Substitutions in a nanobody against an actinomycete DNA methyltransferase domain

The target is the methylated-DNA-[protein]-cysteine S-methyltransferase DNA binding domain-containing protein from Actinomycetes.

Target sequence: MELPDHADAVLSVVESIPPGRVMSYGAIADVVRAQGGVASARSVGTVMARYGGMVCWYRVVNSVGRTPLGHELRARALLAAEGVPFRGDRVDMRAAAWYPED

Starting nanobody, numbered sequentially along the chain: EVQLAESGGGLVEPGGSLRLSCAASGRISSILLMGWGRQAPGKQRELVATIKENGIASYVDSVKGRFTISRDNAKNTVYLQMNSLKPEDTAVYYCNAAFVDTSGEHGVSWGQGTQVTVSS

Predicted complex (target, then binder):
């Protein structure tokens, strides 16, 4: 599939998230910018809304661990199956947040 | 309610291969994800591999290139092909699934486990 360069950059970062871990929209944007791209938490969110079905979209949460809007129960089940801990309705970001190493 | 049954464990020499299977049964509307975890003696359970309903697979780094996860959606069955086995892979391997049951409820189940032993 041929994707816009921005979407491909974002989805590549999401594909690198190991099972059992999550990244925030802002952290993904940081990685894309560190690779020389242009990104924001909002633009990552737009890519995920449009193309997220191609990747493990449920591993992308906001900075306080809220699962994707409109898919909360589905995302929770998927993350729970991967052993991701929750505090209430939010992912425990201290335990599960991940950032790629060089 | 969803039950998981693993099979395919055993004793194998280093460098050998095994194929694990796990079938889900019960009141299943859909299975969103299936996967494998493992637990060695004295260690915490660790995730090994997952595969989504649409076939997207993920692996932890320690097994990439050696293990392959696949699923047969018609049989609600997940497989783990384990090649180039090492003594470090010795563990009880547990199947899991994230599912929606026939009542529309979301849930997660784990199997009973199957022993894999890699020794010379």
């Amino acid at each position: 599939m041929e994707l816009p360069d921005h979407a491909d950059a974002v989805l590549s970062v999401v594909e690198s998230i190991p099972p059992g871990r999550v990244m925030s929209y802002g952290a993904i944007a940081d990685v894309v910018r560190a690779q020389g791209g242009v990104a924001s938490a909002r633009s990552v969110g737009t890519v995920m809304a449009r193309y997220g079905g191609m990747v493990c979209w449920y591993r992308v949460v906001n900075s306080v661990g809220r699962t994707p809007l409109g898919h909360e129960l589905r995302a929770r089940a998927l993350l729970a199956a991967e052993g991701v801990p929750f505090r209430g309705d939010r992912v425990d970001m201290r335990a599960a947040a991940w950032y790629p190493e060089d | 309610e969803v039950q998981l049954a693993e099979s395919g464990g055993g004793l194998v020499e280093p460098g050998g291969s095994l194929r694990l299977s796990c079938a889900a049964s019960g009141r299943i509307s859909s299975i969103l994800l299936m996967g494998w975890g493992r637990q060695a003696p004295g260690k915490q359970r660790e995730l090994v591999a997952t595969i989504k309903e649409n076939g997207i697979a993920s692996y932890v780094d320690s097994v990439k290139g050696r293990f392959t996860i696949s699923r047969d959606n018609a049989k609600n069955t997940v497989y783990l092909q384990m090649n180039s086995l090492k003594p470090e892979d010795t563990a009880v391997y547990y199947c899991n699934a994230a599912f929606v049951d026939t009542s529309g409820e979301h849930g997660v189940s784990w199997g009973q486990g199957t022993q894999v032993t890699v020794s010379s």

All structures and outcomes here are computed rather than measured, so real binding may differ.

Problem: The nanobody's Asn96, in CDR3, hydrogen-bonds to the backbone of target Ala81. Does Asn96 to Ile improve predicted binding over the starting design, the first incumbent?

Solution: No, predicted binding declines sharply, and the model finds no reliable pose. Isoleucine's side chain cannot hydrogen-bond, so a polar anchor is probably lost.

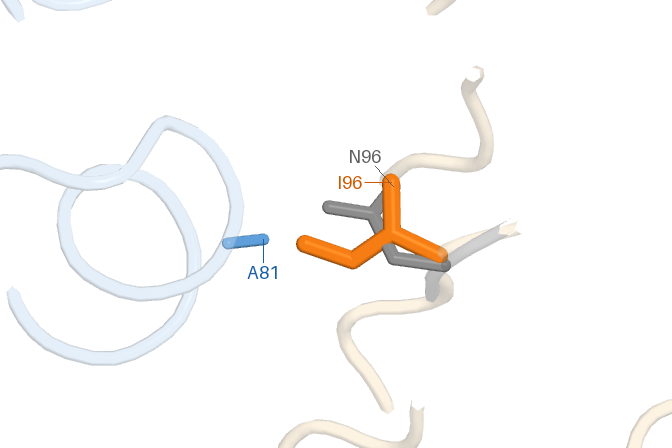
Asn96 to Ile, overlaid on the incumbent's pose near target Ala81, with the old side chain gray, the new one orange and the target blue. Throughout, dashed lines are the polar contacts of just the one model drawn; the text counts only contacts that most of the models share.

Problem: Leu32, in CDR1, rests against target Arg74 and Leu78. How does Leu32 to Lys look for binding?

Solution: Poor; predicted binding deteriorates greatly, with no dependable pose. Lysine likely spoils a nonpolar contact while bringing positive charge close to the arginine.

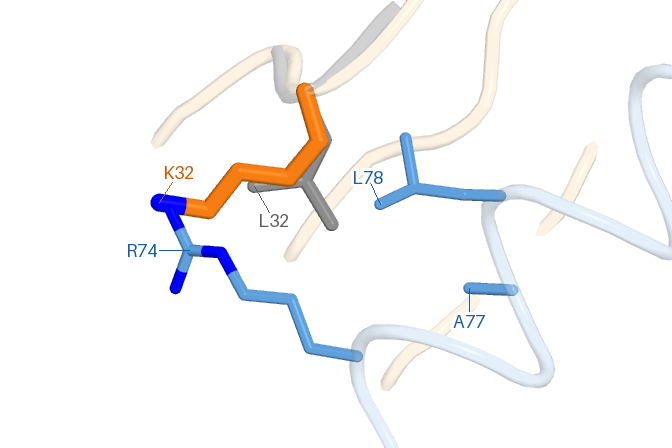
Leu32 to Lys, overlaid on the incumbent's pose near target Arg74, Ala77 and Leu78.

Problem: His106, in CDR3, lies against target Leu73, Arg74 and Ala77. Is His106 to Trp an upgrade over the incumbent?

Solution: No, it is a large predicted downgrade, and the variant's placement is uncertain. The double ring may be too bulky for this spot on the target helix.

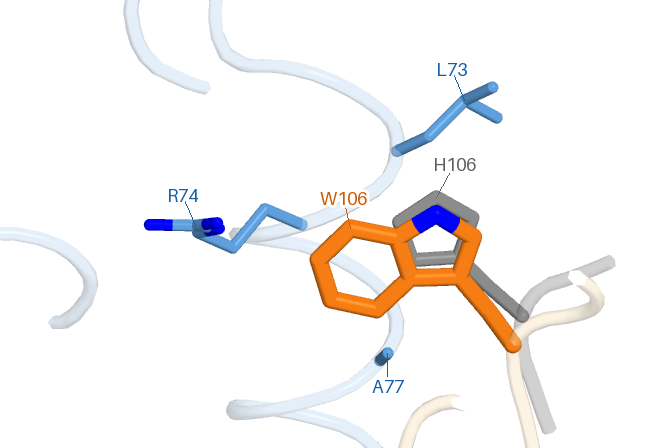
His106 to Trp, with target Leu73, Arg74 and Ala77.

Problem: Is Asn96 to Val, at the residue bonded to the backbone of target Ala81, a help, a hindrance or neither?

Solution: A predicted hindrance, milder than isoleucine but again without a trustworthy pose. Two nonpolar replacements of different sizes both lose ground, which suggests that the hydrogen bond matters.

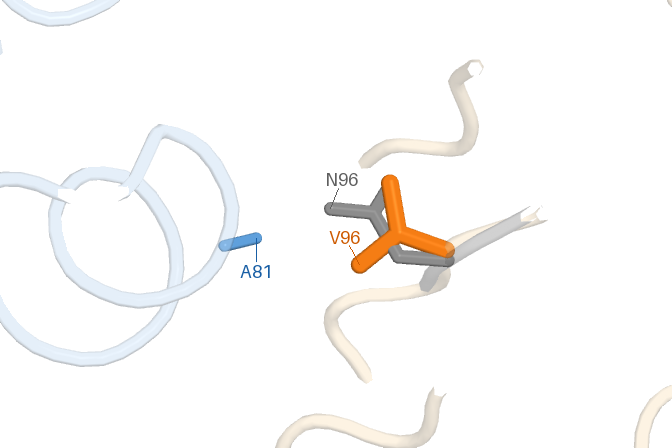
Asn96 to Val, overlaid on the incumbent's pose near target Ala81.

Problem: Leu33, in CDR1, touches target Leu78 and Glu82, while His106 touches target Leu73, Arg74 and Ala77. Would you keep or drop a variant with Leu33 to Val and His106 to Asp?

Solution: Drop it; predicted binding suffers badly and no clear pose emerges. Valine shortens one contact and aspartate puts charge on a partly nonpolar patch, so either could be responsible.

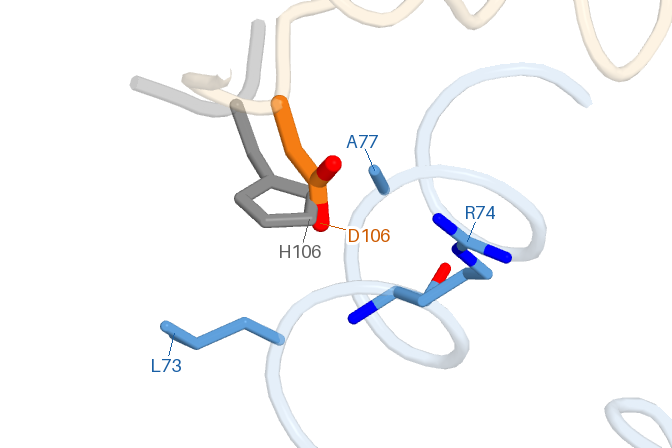
His106 to Asp, with target Leu73, Arg74 and Ala77.

Problem: Tyr59, in CDR2, only grazes target Pro19, and His106 sits on target Leu73, Arg74 and Ala77. Do Tyr59 to Phe and His106 to Tyr improve binding?

Solution: Yes, predicted binding improves greatly, and this variant becomes the incumbent. Both new residues keep their predecessors' partners. Tyrosine may cover the helix more fully than histidine without tryptophan's bulk, though the gain belongs to the pair.

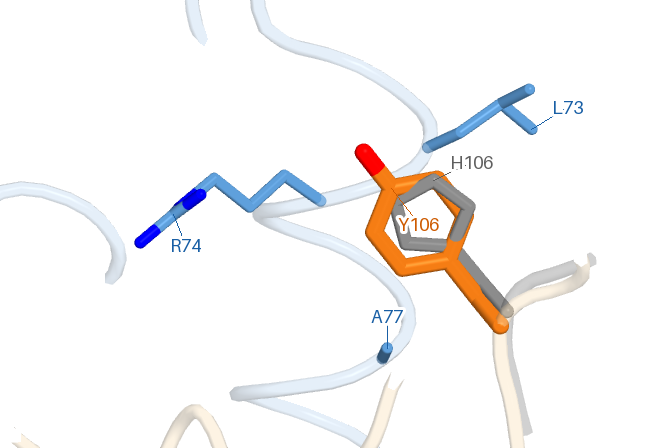
His106 to Tyr, with target Leu73, Arg74 and Ala77.

Problem: Ser29 and Ser30, in CDR1, make no consistent contact with the target. How do Ser29 to Lys and Ser30 to Glu look together?

Solution: Promising; predicted binding improves, and both are carried forward. Glu30 forms a salt bridge with target Arg74, while Lys29 has no steady partner. Elsewhere, the nanobody's Glu53 loses its own bridge to Arg74, Lys52 its hydrogen bond to the target Val55 backbone, and Ala98 its contact with target Leu78. The new bridge may be better placed, but neither substitution is tested alone.

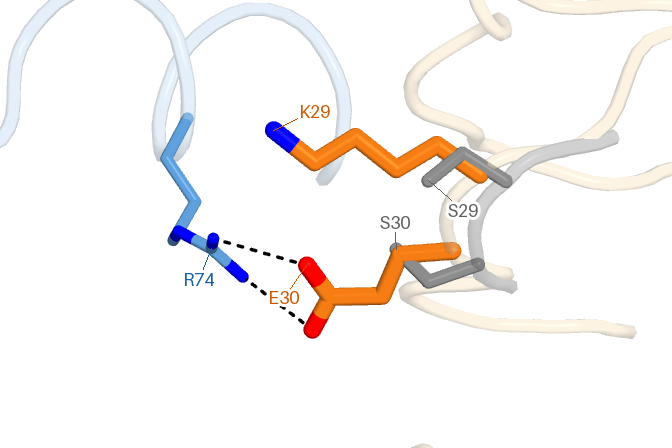
Ser30 to Glu and Ser29 to Lys, with target Arg74.

Problem: Phe59 brushes target Pro19. Is Phe59 to Met an upgrade?

Solution: No, it is predicted to be a sideways move, so Phe59 stays. Methionine also just skims the proline, suggesting that this peripheral position contributes little.

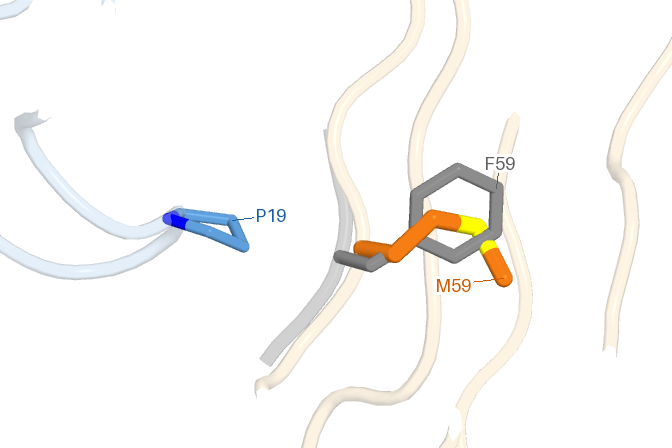
Phe59 to Met, with target Pro19.

Problem: Thr50, in CDR2, lies against target Glu82, and Tyr106 covers target Leu73, Arg74 and Ala77. What is your verdict on Thr50 to Ser with Tyr106 to Trp?

Solution: A major predicted hindrance, with no reliable pose. Serine removes a methyl group that may help packing. Tryptophan at 106 has already fared badly alone, making it the likelier cause.

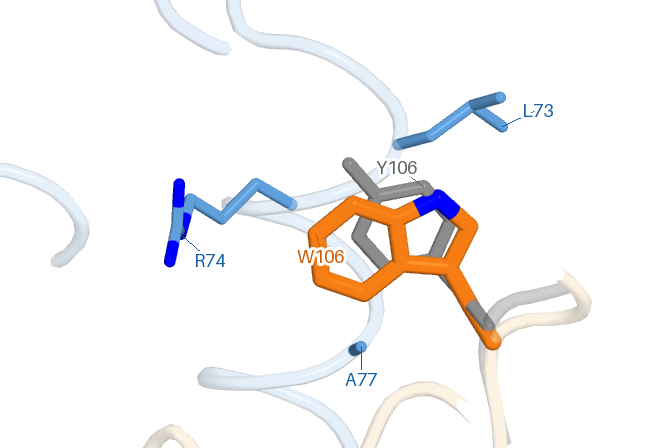
Tyr106 to Trp, with target Leu73, Arg74 and Ala77.

Problem: Ile56, in CDR2, contacts target Val55, and Ala98, in CDR3, contacts target Ala77. Would you keep or drop Ile56 to Tyr with Ala98 to Phe?

Solution: Drop it; predicted binding falls steeply and the model cannot place the variant with confidence. Two alanines in contact suggest a close approach with little room for a ring, although the larger residue at 56 could also interfere.

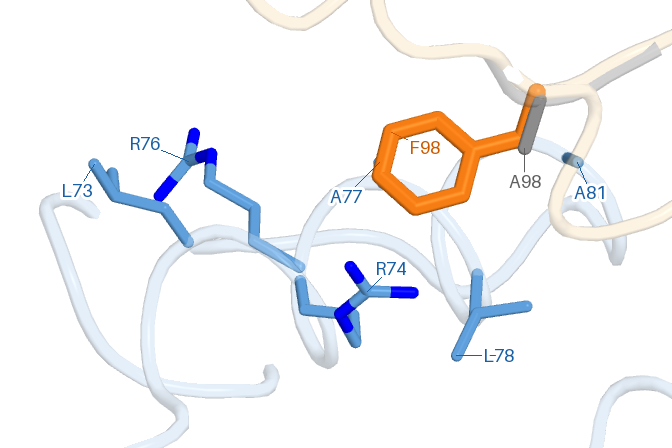
Ala98 to Phe, overlaid on the incumbent's pose near target Arg74, Ala77, Leu78 and Ala81.

Problem: Ile56 meets target Val55, and Tyr106 meets target Leu73, Arg74 and Ala77. Do Ile56 to Thr and Tyr106 to Lys improve binding?

Solution: No, predicted binding declines sharply, leaving no convincing pose. Threonine offers less nonpolar surface, and lysine replaces a ring with positive charge near Arg74. Both may contribute.

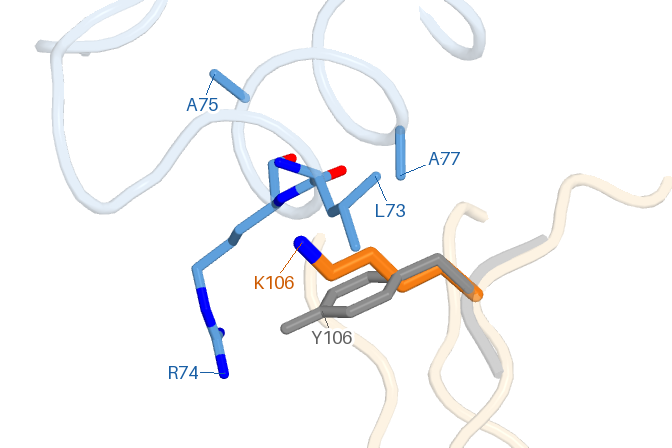
Tyr106 to Lys, overlaid on the incumbent's pose near target Leu73, Arg74 and Ala77.

Problem: Beside Tyr106 and its patch of target Leu73, Arg74 and Ala77, the nanobody's Gly107 just reaches Ala77. How does Tyr106 to Phe with Gly107 to Tyr look?

Solution: Poor; predicted binding deteriorates greatly. Phe106 keeps all three partners and Tyr107 still only grazes Ala77, so the contacts do not explain the loss. The missing hydroxyl could matter, or the loop may need glycine's flexibility.

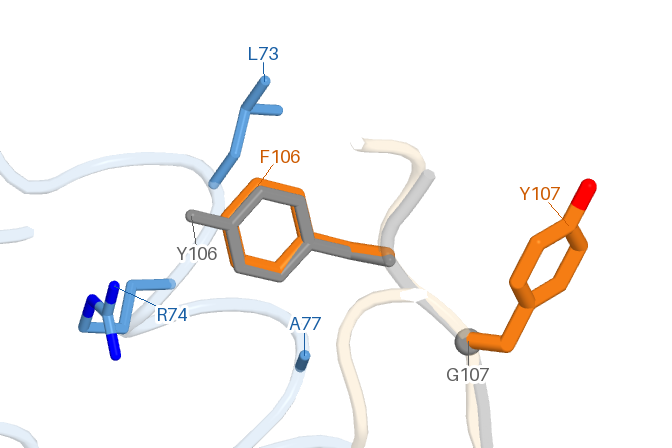
Tyr106 to Phe and Gly107 to Tyr, with target Leu73, Arg74 and Ala77.

Problem: Lys52, in CDR2, lies against target Cys56 and Tyr58. Is Lys52 to Leu an upgrade?

Solution: Yes, it is a predicted upgrade and gives a new incumbent. Leu52 keeps the contact with Tyr58 but not with Cys56. With its hydrogen bond already gone, lysine may have been paying to bury a charge, whereas leucine suits an aromatic neighbor.

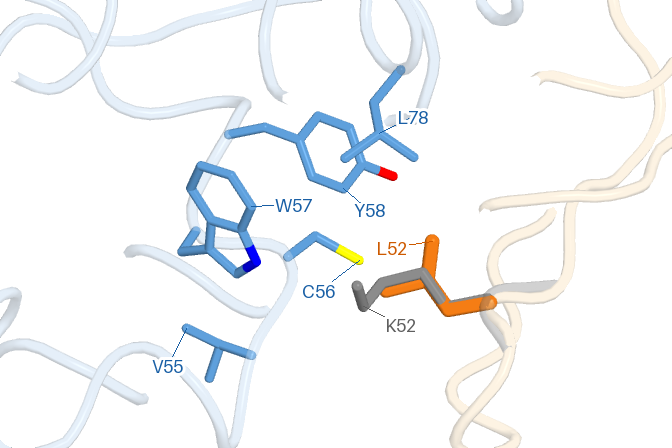
Lys52 to Leu, with target Val55, Cys56, Trp57, Tyr58 and Leu78.

Problem: Leu33 touches target Leu78 and Glu82, and Leu52 touches target Tyr58. Are Leu33 to His and Leu52 to Ile together a help, a hindrance or neither?

Solution: A large predicted hindrance. His33 keeps Leu78 but trades Glu82 for target Ala81, while Ile52 still meets Tyr58. A polar ring may fit poorly at 33, though isoleucine's different branching cannot be ruled out.

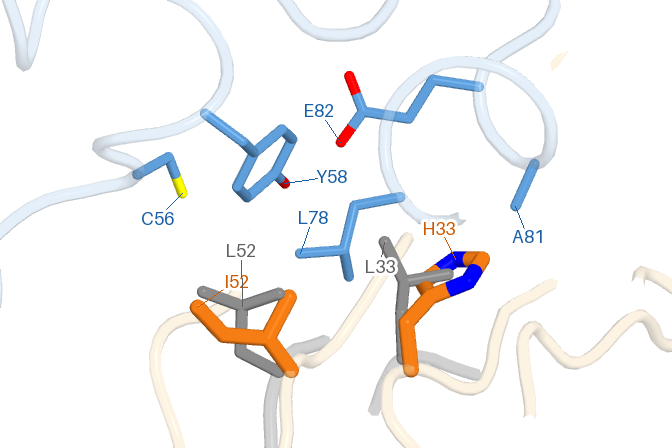
Leu33 to His and Leu52 to Ile, with target Tyr58, Leu78, Ala81 and Glu82.

Problem: Tyr106 spans target Leu73, Arg74 and Ala77, and Gly107 skims Ala77. Would you keep or drop Tyr106 to Lys with Gly107 to Val?

Solution: Drop it; predicted binding suffers. Lys106 holds on to Leu73 and Ala77 but loses Arg74, consistent with like charges repelling. Val107 makes no lasting contact and may also stiffen the loop.

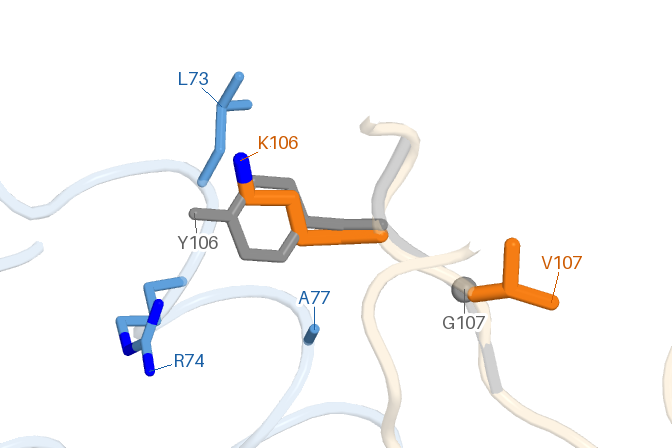
Tyr106 to Lys and Gly107 to Val, with target Leu73, Arg74 and Ala77.

Problem: With Leu33 against target Leu78 and Glu82, and Leu52 against target Tyr58, do Leu33 to His and Leu52 to Trp improve binding?

Solution: No, predicted binding declines sharply and no dependable pose remains. Tryptophan may crowd the site. Histidine at 33 is common to two much poorer variants, which casts suspicion on it without isolating it.

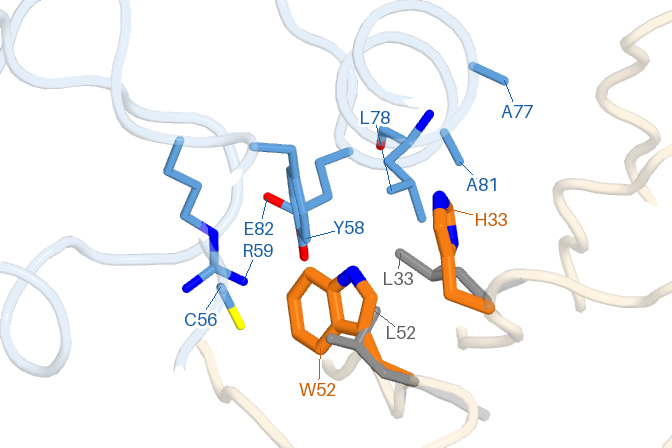
Leu52 to Trp and Leu33 to His, overlaid on the incumbent's pose near target Tyr58, Leu78 and Glu82.

The best design overall carries Ser29 to Lys, Ser30 to Glu, Lys52 to Leu, Tyr59 to Phe and His106 to Tyr. It is predicted to bind far better than the starting nanobody, with a confidently modelled interface.

Final sequence: EVQLAESGGGLVEPGGSLRLSCAASGRIKEILLMGWGRQAPGKQRELVATILENGIASFVDSVKGRFTISRDNAKNTVYLQMNSLKPEDTAVYYCNAAFVDTSGEYGVSWGQGTQVTVSS

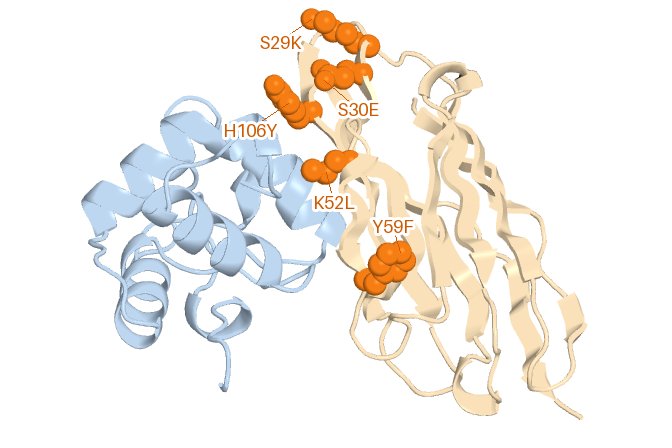
The whole final complex, with the target pale blue, the nanobody pale orange and the side chains that differ from the start as orange spheres.

The predictions favor a nanobody that fits closely along the target's helical stretch from Leu73 to Glu82. They favor tyrosine at 106 over target Leu73, Arg74 and Ala77, a small Ala98 against Ala77, and leucines at 32 and 33 against Leu78. Two polar contacts accompany this packing: Asn96 bonds to the target Ala81 backbone, and Glu30 pairs with target Arg74.

On the neighboring surface, the predictions favor leucine over lysine at 52, against target Tyr58, and retaining Ile56 against target Met54 and Val55. The nanobody's Leu47, Ser58 and Val108 also make contacts but go untested, while position 59 appears tolerant.

The predictions argue against nonpolar replacements for Asn96, tryptophan at 106, and lysine at 32 or 106 beside target Arg74. On the weaker evidence of paired substitutions, they also favor keeping Leu33, Thr50 and Gly107, and avoiding bulky rings at 52, 56 and 98.